The target is a Bet v I/Major latex protein domain-containing protein from Marchantiales.

Target sequence: MPTCELEIELGVSASAMWAALKDQNTLFPKLMPGAIASIDIVEGDGGPGSVRLVKFGPMVPDGGHVKQLIVSLDDEGYSAVSEELEGGHLTQFGLTKWMQTLKLIPSGENASKLHICAEYEGGSEESVAKSGEISLQGLNTVFKAVEGYVKSSV

Starting minibinder sequence: GMSREERRREEREKEELWEIYAQMLEFYVDVAAAVAAGRMTGEEADREIERKEAEMLEKYKDSPRGRRLVRRQARIFRELIRELLEEMQ

All structures here are computed, and each effect on binding reflects a prediction model's assessment of the interface, not a measurement.

The first candidate carries Trp18Leu, in helix 1 of the binder, and predicted affinity falls sharply against the starting design. The tryptophan spans Val60, Pro61, Gln92, Phe93 and Ile134 of the target, whereas leucine reaches only Ile134. Nearby, binder Lys14 loses its hydrogen bond to the backbone of target Thr91, and binder Leu17 leaves target Pro61. Leucine is hydrophobic too, but it probably lacks the broad, flat surface needed to bridge these residues.

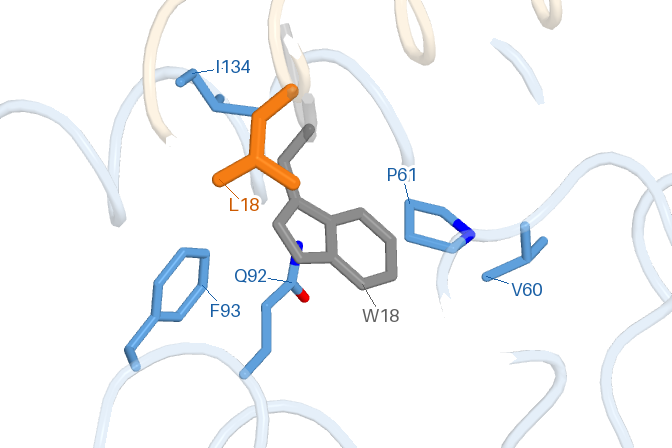
Trp18Leu, with the old side chain in gray, the new one in orange, and target Val60, Pro61, Gln92, Phe93 and Ile134 in blue. Throughout, dashed lines are the polar contacts of just the one model drawn; the description keeps to bonds found in a majority of the models.

With Arg72Trp, in helix 3, the modelled interface deteriorates severely. The arginine only grazes Pro58 in a target loop, yet with tryptophan there the binder can no longer be placed reliably. A rigid ring may not fit where a flexible side chain does, though there are no dependable new contacts to confirm this.

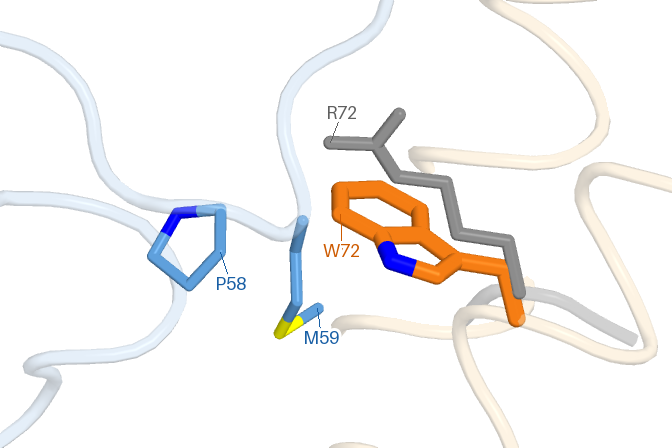
Arg72Trp beside target Pro58 and Met59.

Trp18Thr reduces predicted binding. Threonine makes no lasting contact with the patch that the tryptophan covers, the binder shifts, and its Lys14 loses the hydrogen bonds to the backbone of target Thr91 and Gln92. Contacts gained farther along helix 1, such as binder Leu25 with target Val60, apparently cannot make up for the missing ring.

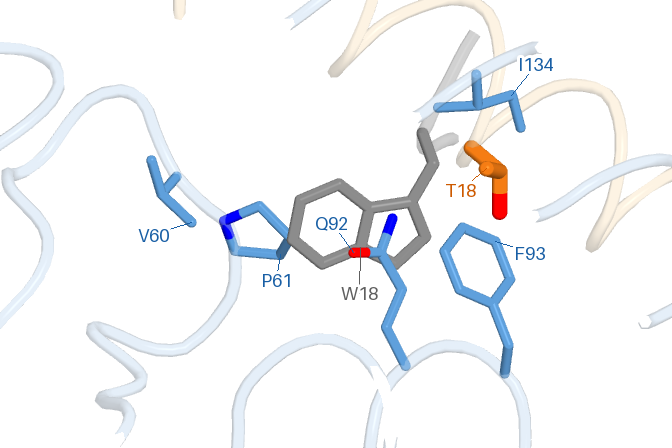
Trp18Thr with target Val60, Pro61, Gln92, Phe93 and Ile134.

The next candidate, Trp18Asp, lowers predicted affinity. Aspartate finds no stable partner, the binder again moves, and its Lys14 lets go of target Thr91 and Gln92. A short, charged side chain is probably a poor match for this largely nonpolar patch. The contacts do not explain why aspartate and threonine both cost less than leucine.

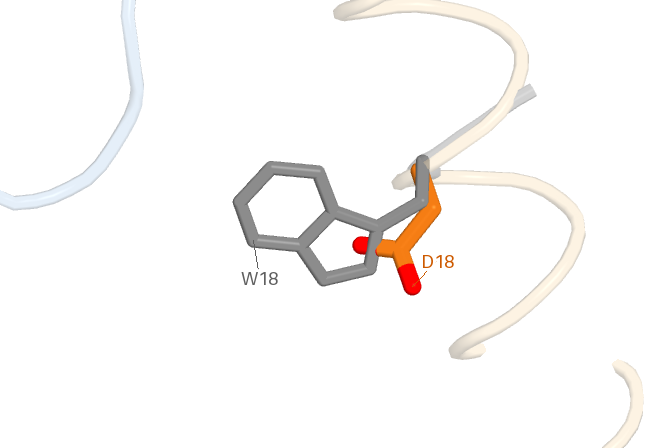
Trp18Asp, with the old binder laid onto the new pose and no target residue near enough to draw.

Leu80Ser, toward the end of helix 3, greatly reduces predicted binding. Leucine rests against target Pro33, which the small, polar serine scarcely reaches. Target Ala35 also changes partners, from binder Leu25 to Tyr21. The likely cost is the loss of nonpolar cover over the proline ring.

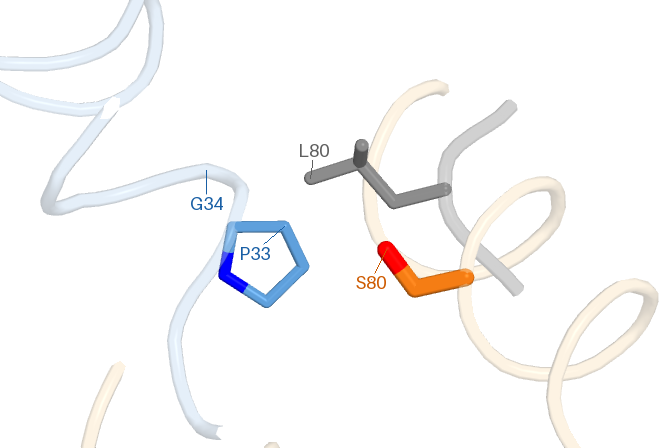
Leu80Ser next to target Pro33 and Gly34.

At the same position, Leu80Val leaves predicted binding about the same. Valine keeps the contact with target Pro33, while binder Arg72 gains a hydrogen bond to the backbone of target Val60 and binder Leu25 leaves target Ala35. Taken with the serine result, this suggests that nonpolar character matters more here than exact length. The starting design remains the running best.

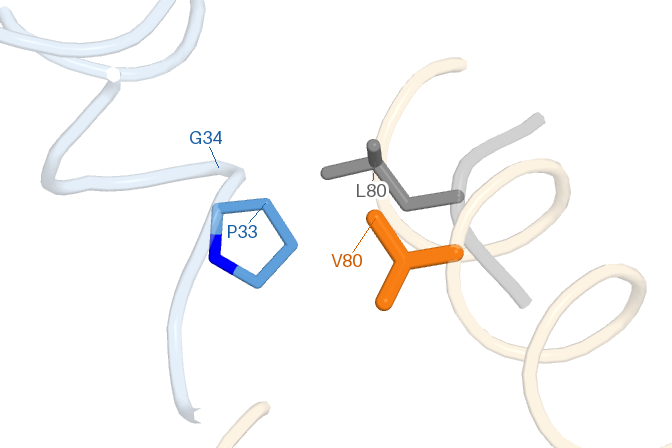
Leu80Val next to target Pro33 and Gly34.

One candidate pairs Leu25Arg in helix 1 with Arg72Ile in helix 3, and predicted affinity drops steeply. In the running best, binder Leu25 lies against target Ala35 and Thr141, and binder Arg72 brushes target Pro58. The variant has no trustworthy bound arrangement. Burying a charge in the leucine's place is a plausible cause, but the effects of the two substitutions cannot be separated.

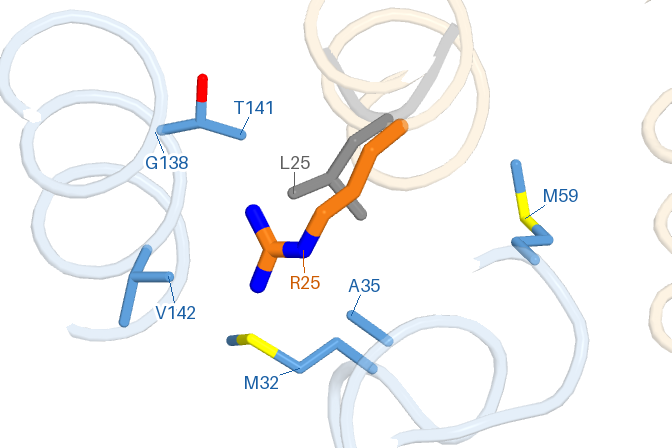
Leu25Arg, with the variant laid onto the earlier design's pose, among target Met32, Ala35, Met59, Gly138, Thr141 and Val142.

When Glu11Arg in helix 1 is combined with Ile76Met in helix 3, the modelled interface deteriorates. The glutamate's marginal contact with target Ser124 disappears, and arginine finds no consistent partner. Methionine keeps the isoleucine's contacts with target Pro58 and Met59 and extends to Gly34, while binder Leu25 loses target Ala35. These modest changes do not clearly account for the decline or single out either substitution.

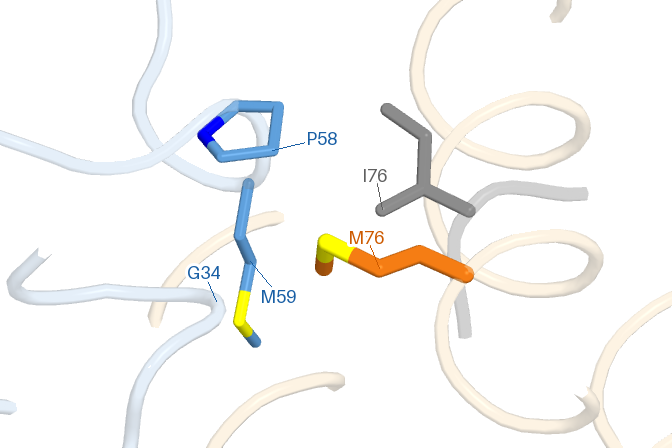
Ile76Met with target Gly34, Pro58 and Met59.

With Glu15Leu, in helix 1, predicted affinity rises. The glutamate lies against target Ser127 and Lys130; leucine keeps both and also reaches target Phe93, a partner of binder Trp18. It probably extends the hydrophobic cluster around that ring. Binder Glu11 and Glu26 also gain hydrogen bonds to target Ser127 and Gln137, respectively. This candidate becomes the running best, and Leu15 is carried forward.

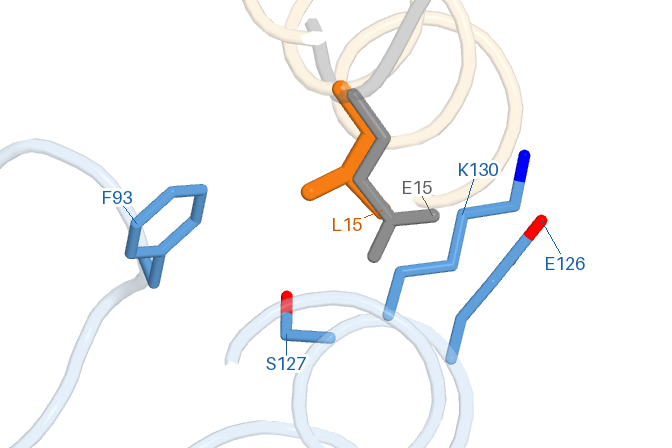
Glu15Leu among target Phe93, Glu126, Ser127 and Lys130.

On that background, Leu69Val in helix 3 makes little difference to predicted binding. The shorter valine gives up the leucine's contact with target Pro61, while binder Tyr28 and Leu80 both pick up target Gly34. Either the leucine contributes little, or changes elsewhere offset its loss. The substitution is not kept.

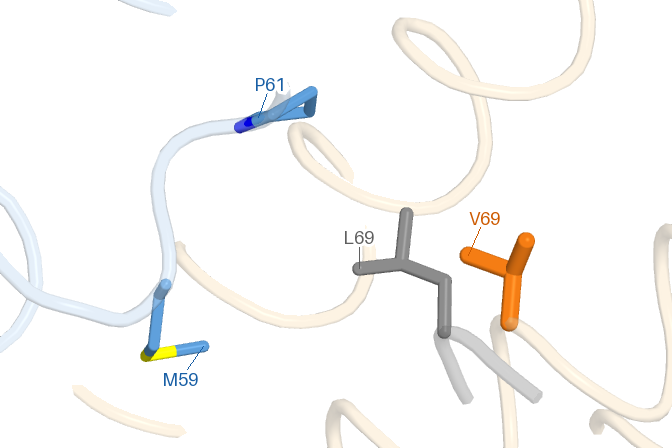
Leu69Val near target Met59 and Pro61.

Leu69Phe improves the modelled interface. Phenylalanine sits against target Pro61 just as leucine does, and binder Glu26 loses its hydrogen bond to target Gln137, so the contact partners alone do not explain the gain. Aromatic rings often stack well on proline, which could provide something that neither leucine nor valine offers. Phe69 joins Leu15 in the running best.

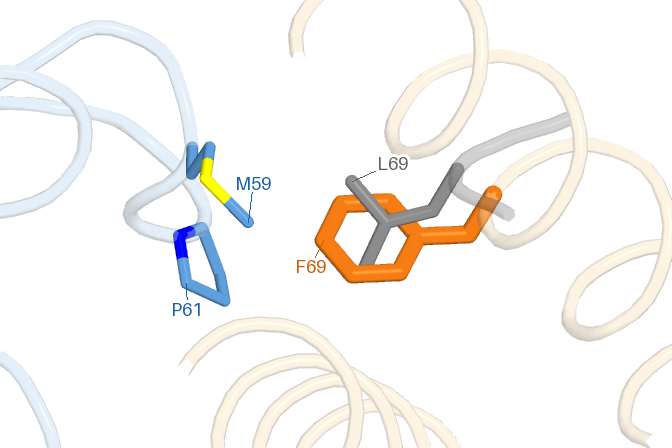
Leu69Phe near target Met59 and Pro61.

Predicted affinity holds roughly steady with Leu25Phe, in helix 1. The ring retains target Ala35 and Thr141, gives up Met59, and reaches Met32 and Val142. This part of the target seems to have room for a larger hydrophobic side chain without rewarding it, and the running best keeps its leucine.

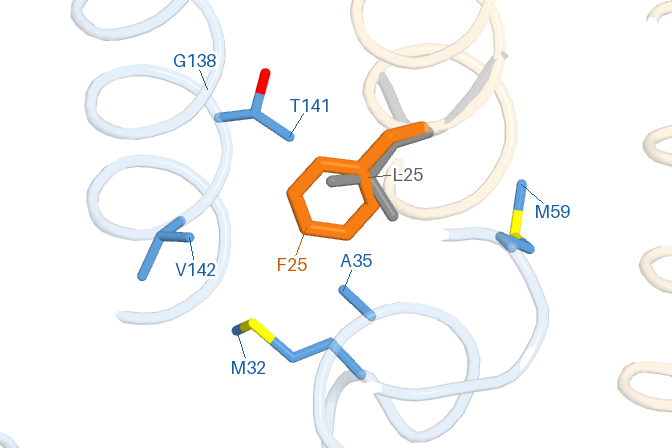
Leu25Phe among target Met32, Ala35, Met59, Gly138, Thr141 and Val142.

Together, Arg12Glu and Trp18Tyr in helix 1 leave predicted binding essentially unchanged. At binder position 12, a salt bridge with target Glu126 gives way to two negative charges close together. Tyrosine keeps all of the tryptophan's partners and adds a hydrogen bond to the backbone of target Pro61, which supports the idea that position 18 needs an aromatic ring. A gain at one site could be hiding a loss at the other, and neither substitution is carried forward.

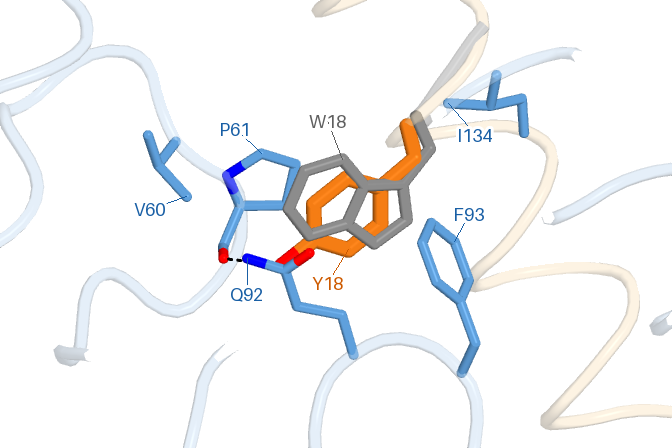
Trp18Tyr with target Val60, Pro61, Gln92, Phe93 and Ile134.

Tyr21Phe, a turn farther along helix 1, has no clear effect on predicted affinity. Both rings lie along target Met59, Val60 and Pro61, and phenylalanine also meets Ala35. The ring appears to do the work against this loop, with little need for the hydroxyl. The binder keeps Tyr21.

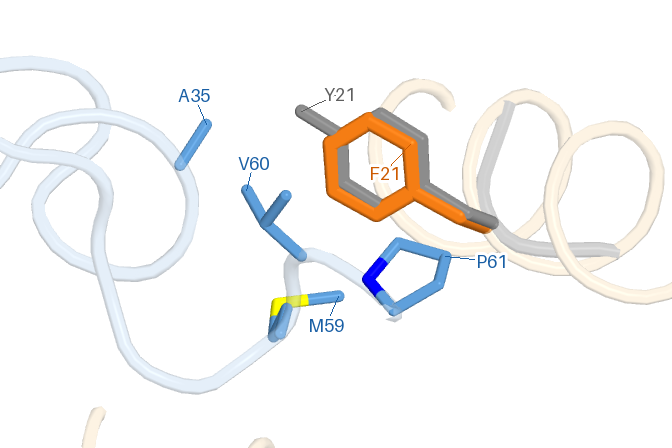
Tyr21Phe beside target Ala35, Met59, Val60 and Pro61.

For Arg8His, early in helix 1, the modelled interface is about as good as that of the running best. Arginine only skims target Glu126, and histidine has no persistent target contact. There seems to be little to lose at this peripheral position, and the substitution is not adopted.

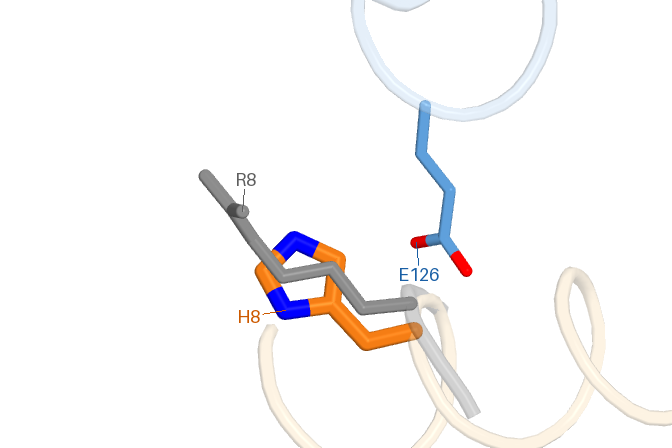
Arg8His near target Glu126.

A candidate with Leu17Ile in helix 1 and Phe77Ile in helix 3 shows improved predicted binding. Binder Ile17 keeps the leucine's contact with target Pro61, and Ile77 settles against target Met59, where the phenylalanine has no regular partner. Binder Tyr28 gains contacts with target Met32 and Gly34, including a hydrogen bond to the Gly34 backbone, while binder Leu80 leaves target Pro33. The helices may fit more closely against these loops, though neither substitution can be credited alone. Both enter the running best.

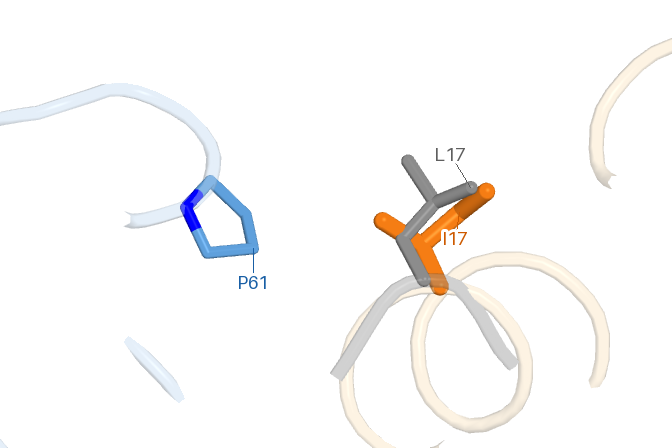
Leu17Ile beside target Pro61.

Arg8Lys with Glu26Gln, both in helix 1, leaves predicted affinity about level. Lysine drops the arginine's faint contacts with target Glu125 and Glu126. Glutamine lies against target Thr141 and hydrogen bonds to it, whereas the glutamate only just reaches Gln137 and Thr141. Possibly offsetting this, binder Lys14 loses its bond to the backbone of target Gln92, and binder Leu25 loses target Met59. Neither substitution is kept.

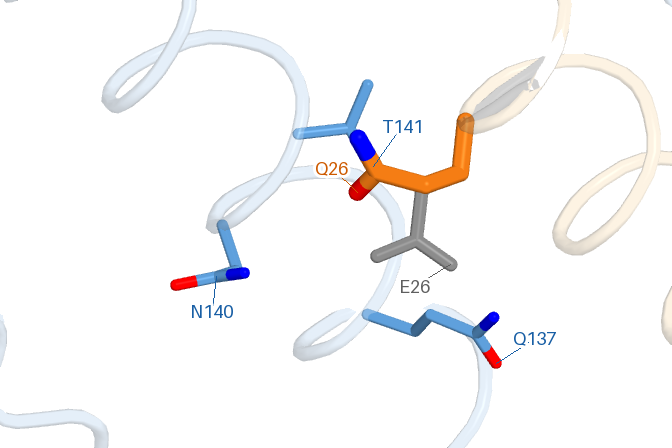
Glu26Gln with target Gln137, Asn140 and Thr141.

With Val29Lys, in helix 1, predicted binding stays much the same. Lysine preserves the valine's contacts with target Thr141 and Ala145 and adds Met32 and Lys144, presumably using its long hydrocarbon stem. Elsewhere, binder Leu80 regains target Pro33, but binder Leu15 loses target Phe93 and binder Arg12 loses its salt bridge with target Glu126. The gains and losses appear to cancel, and valine stays.

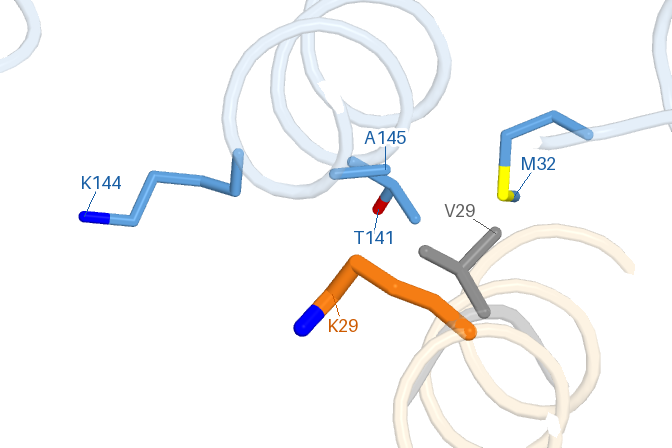
Val29Lys among target Met32, Thr141, Lys144 and Ala145.

The best design overall carries Glu15Leu, Leu17Ile, Leu69Phe and Phe77Ile. Its interface is modelled with confidence, and its predicted binding is greatly improved over that of the starting design.

Final sequence: GMSREERRREEREKLEIWEIYAQMLEFYVDVAAAVAAGRMTGEEADREIERKEAEMLEKYKDSPRGRRFVRRQARIIRELIRELLEEMQ

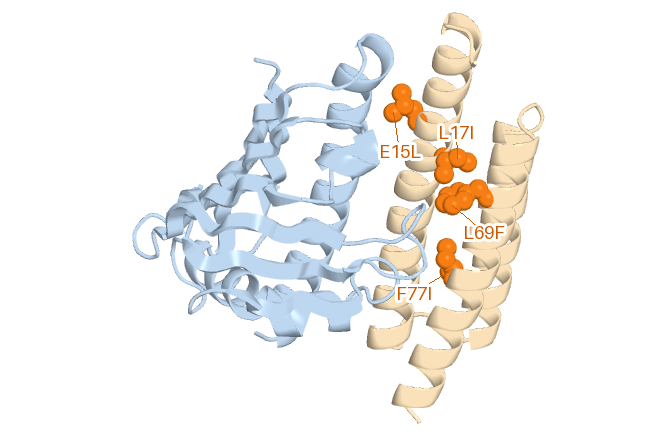
The whole final complex, with the target in pale blue, the binder in pale orange, and side chains that differ from the start as orange spheres.

Against this target, the predictions favor a largely hydrophobic face formed by binder helices 1 and 3. It centres on an aromatic ring at binder position 18, bridging target Val60, Pro61, Gln92, Phe93 and Ile134, with leucine preferred to glutamate at binder position 15 beside it. The target loop from Pro58 to Pro61 is best covered by an aromatic ring at binder position 21, phenylalanine at 69, and isoleucines at 17, 76 and 77, although those isoleucines are judged only in paired substitutions. Nonpolar side chains suit binder positions 25 (leucine or phenylalanine) and 80 (leucine or valine). Around this core, binder Lys14, Tyr28, Arg72 and Gln73 hydrogen bond to the target's backbone, while positions 8 and 29 tolerate the changes tried.

The predictions argue against a smaller, nonaromatic residue at binder position 18, serine at 80 and tryptophan at 72. They also disfavor Leu25Arg together with Arg72Ile, and Glu11Arg together with Ile76Met. Reaching more target residues, as binder Phe25 and Lys29 do, is not in itself enough to raise predicted affinity.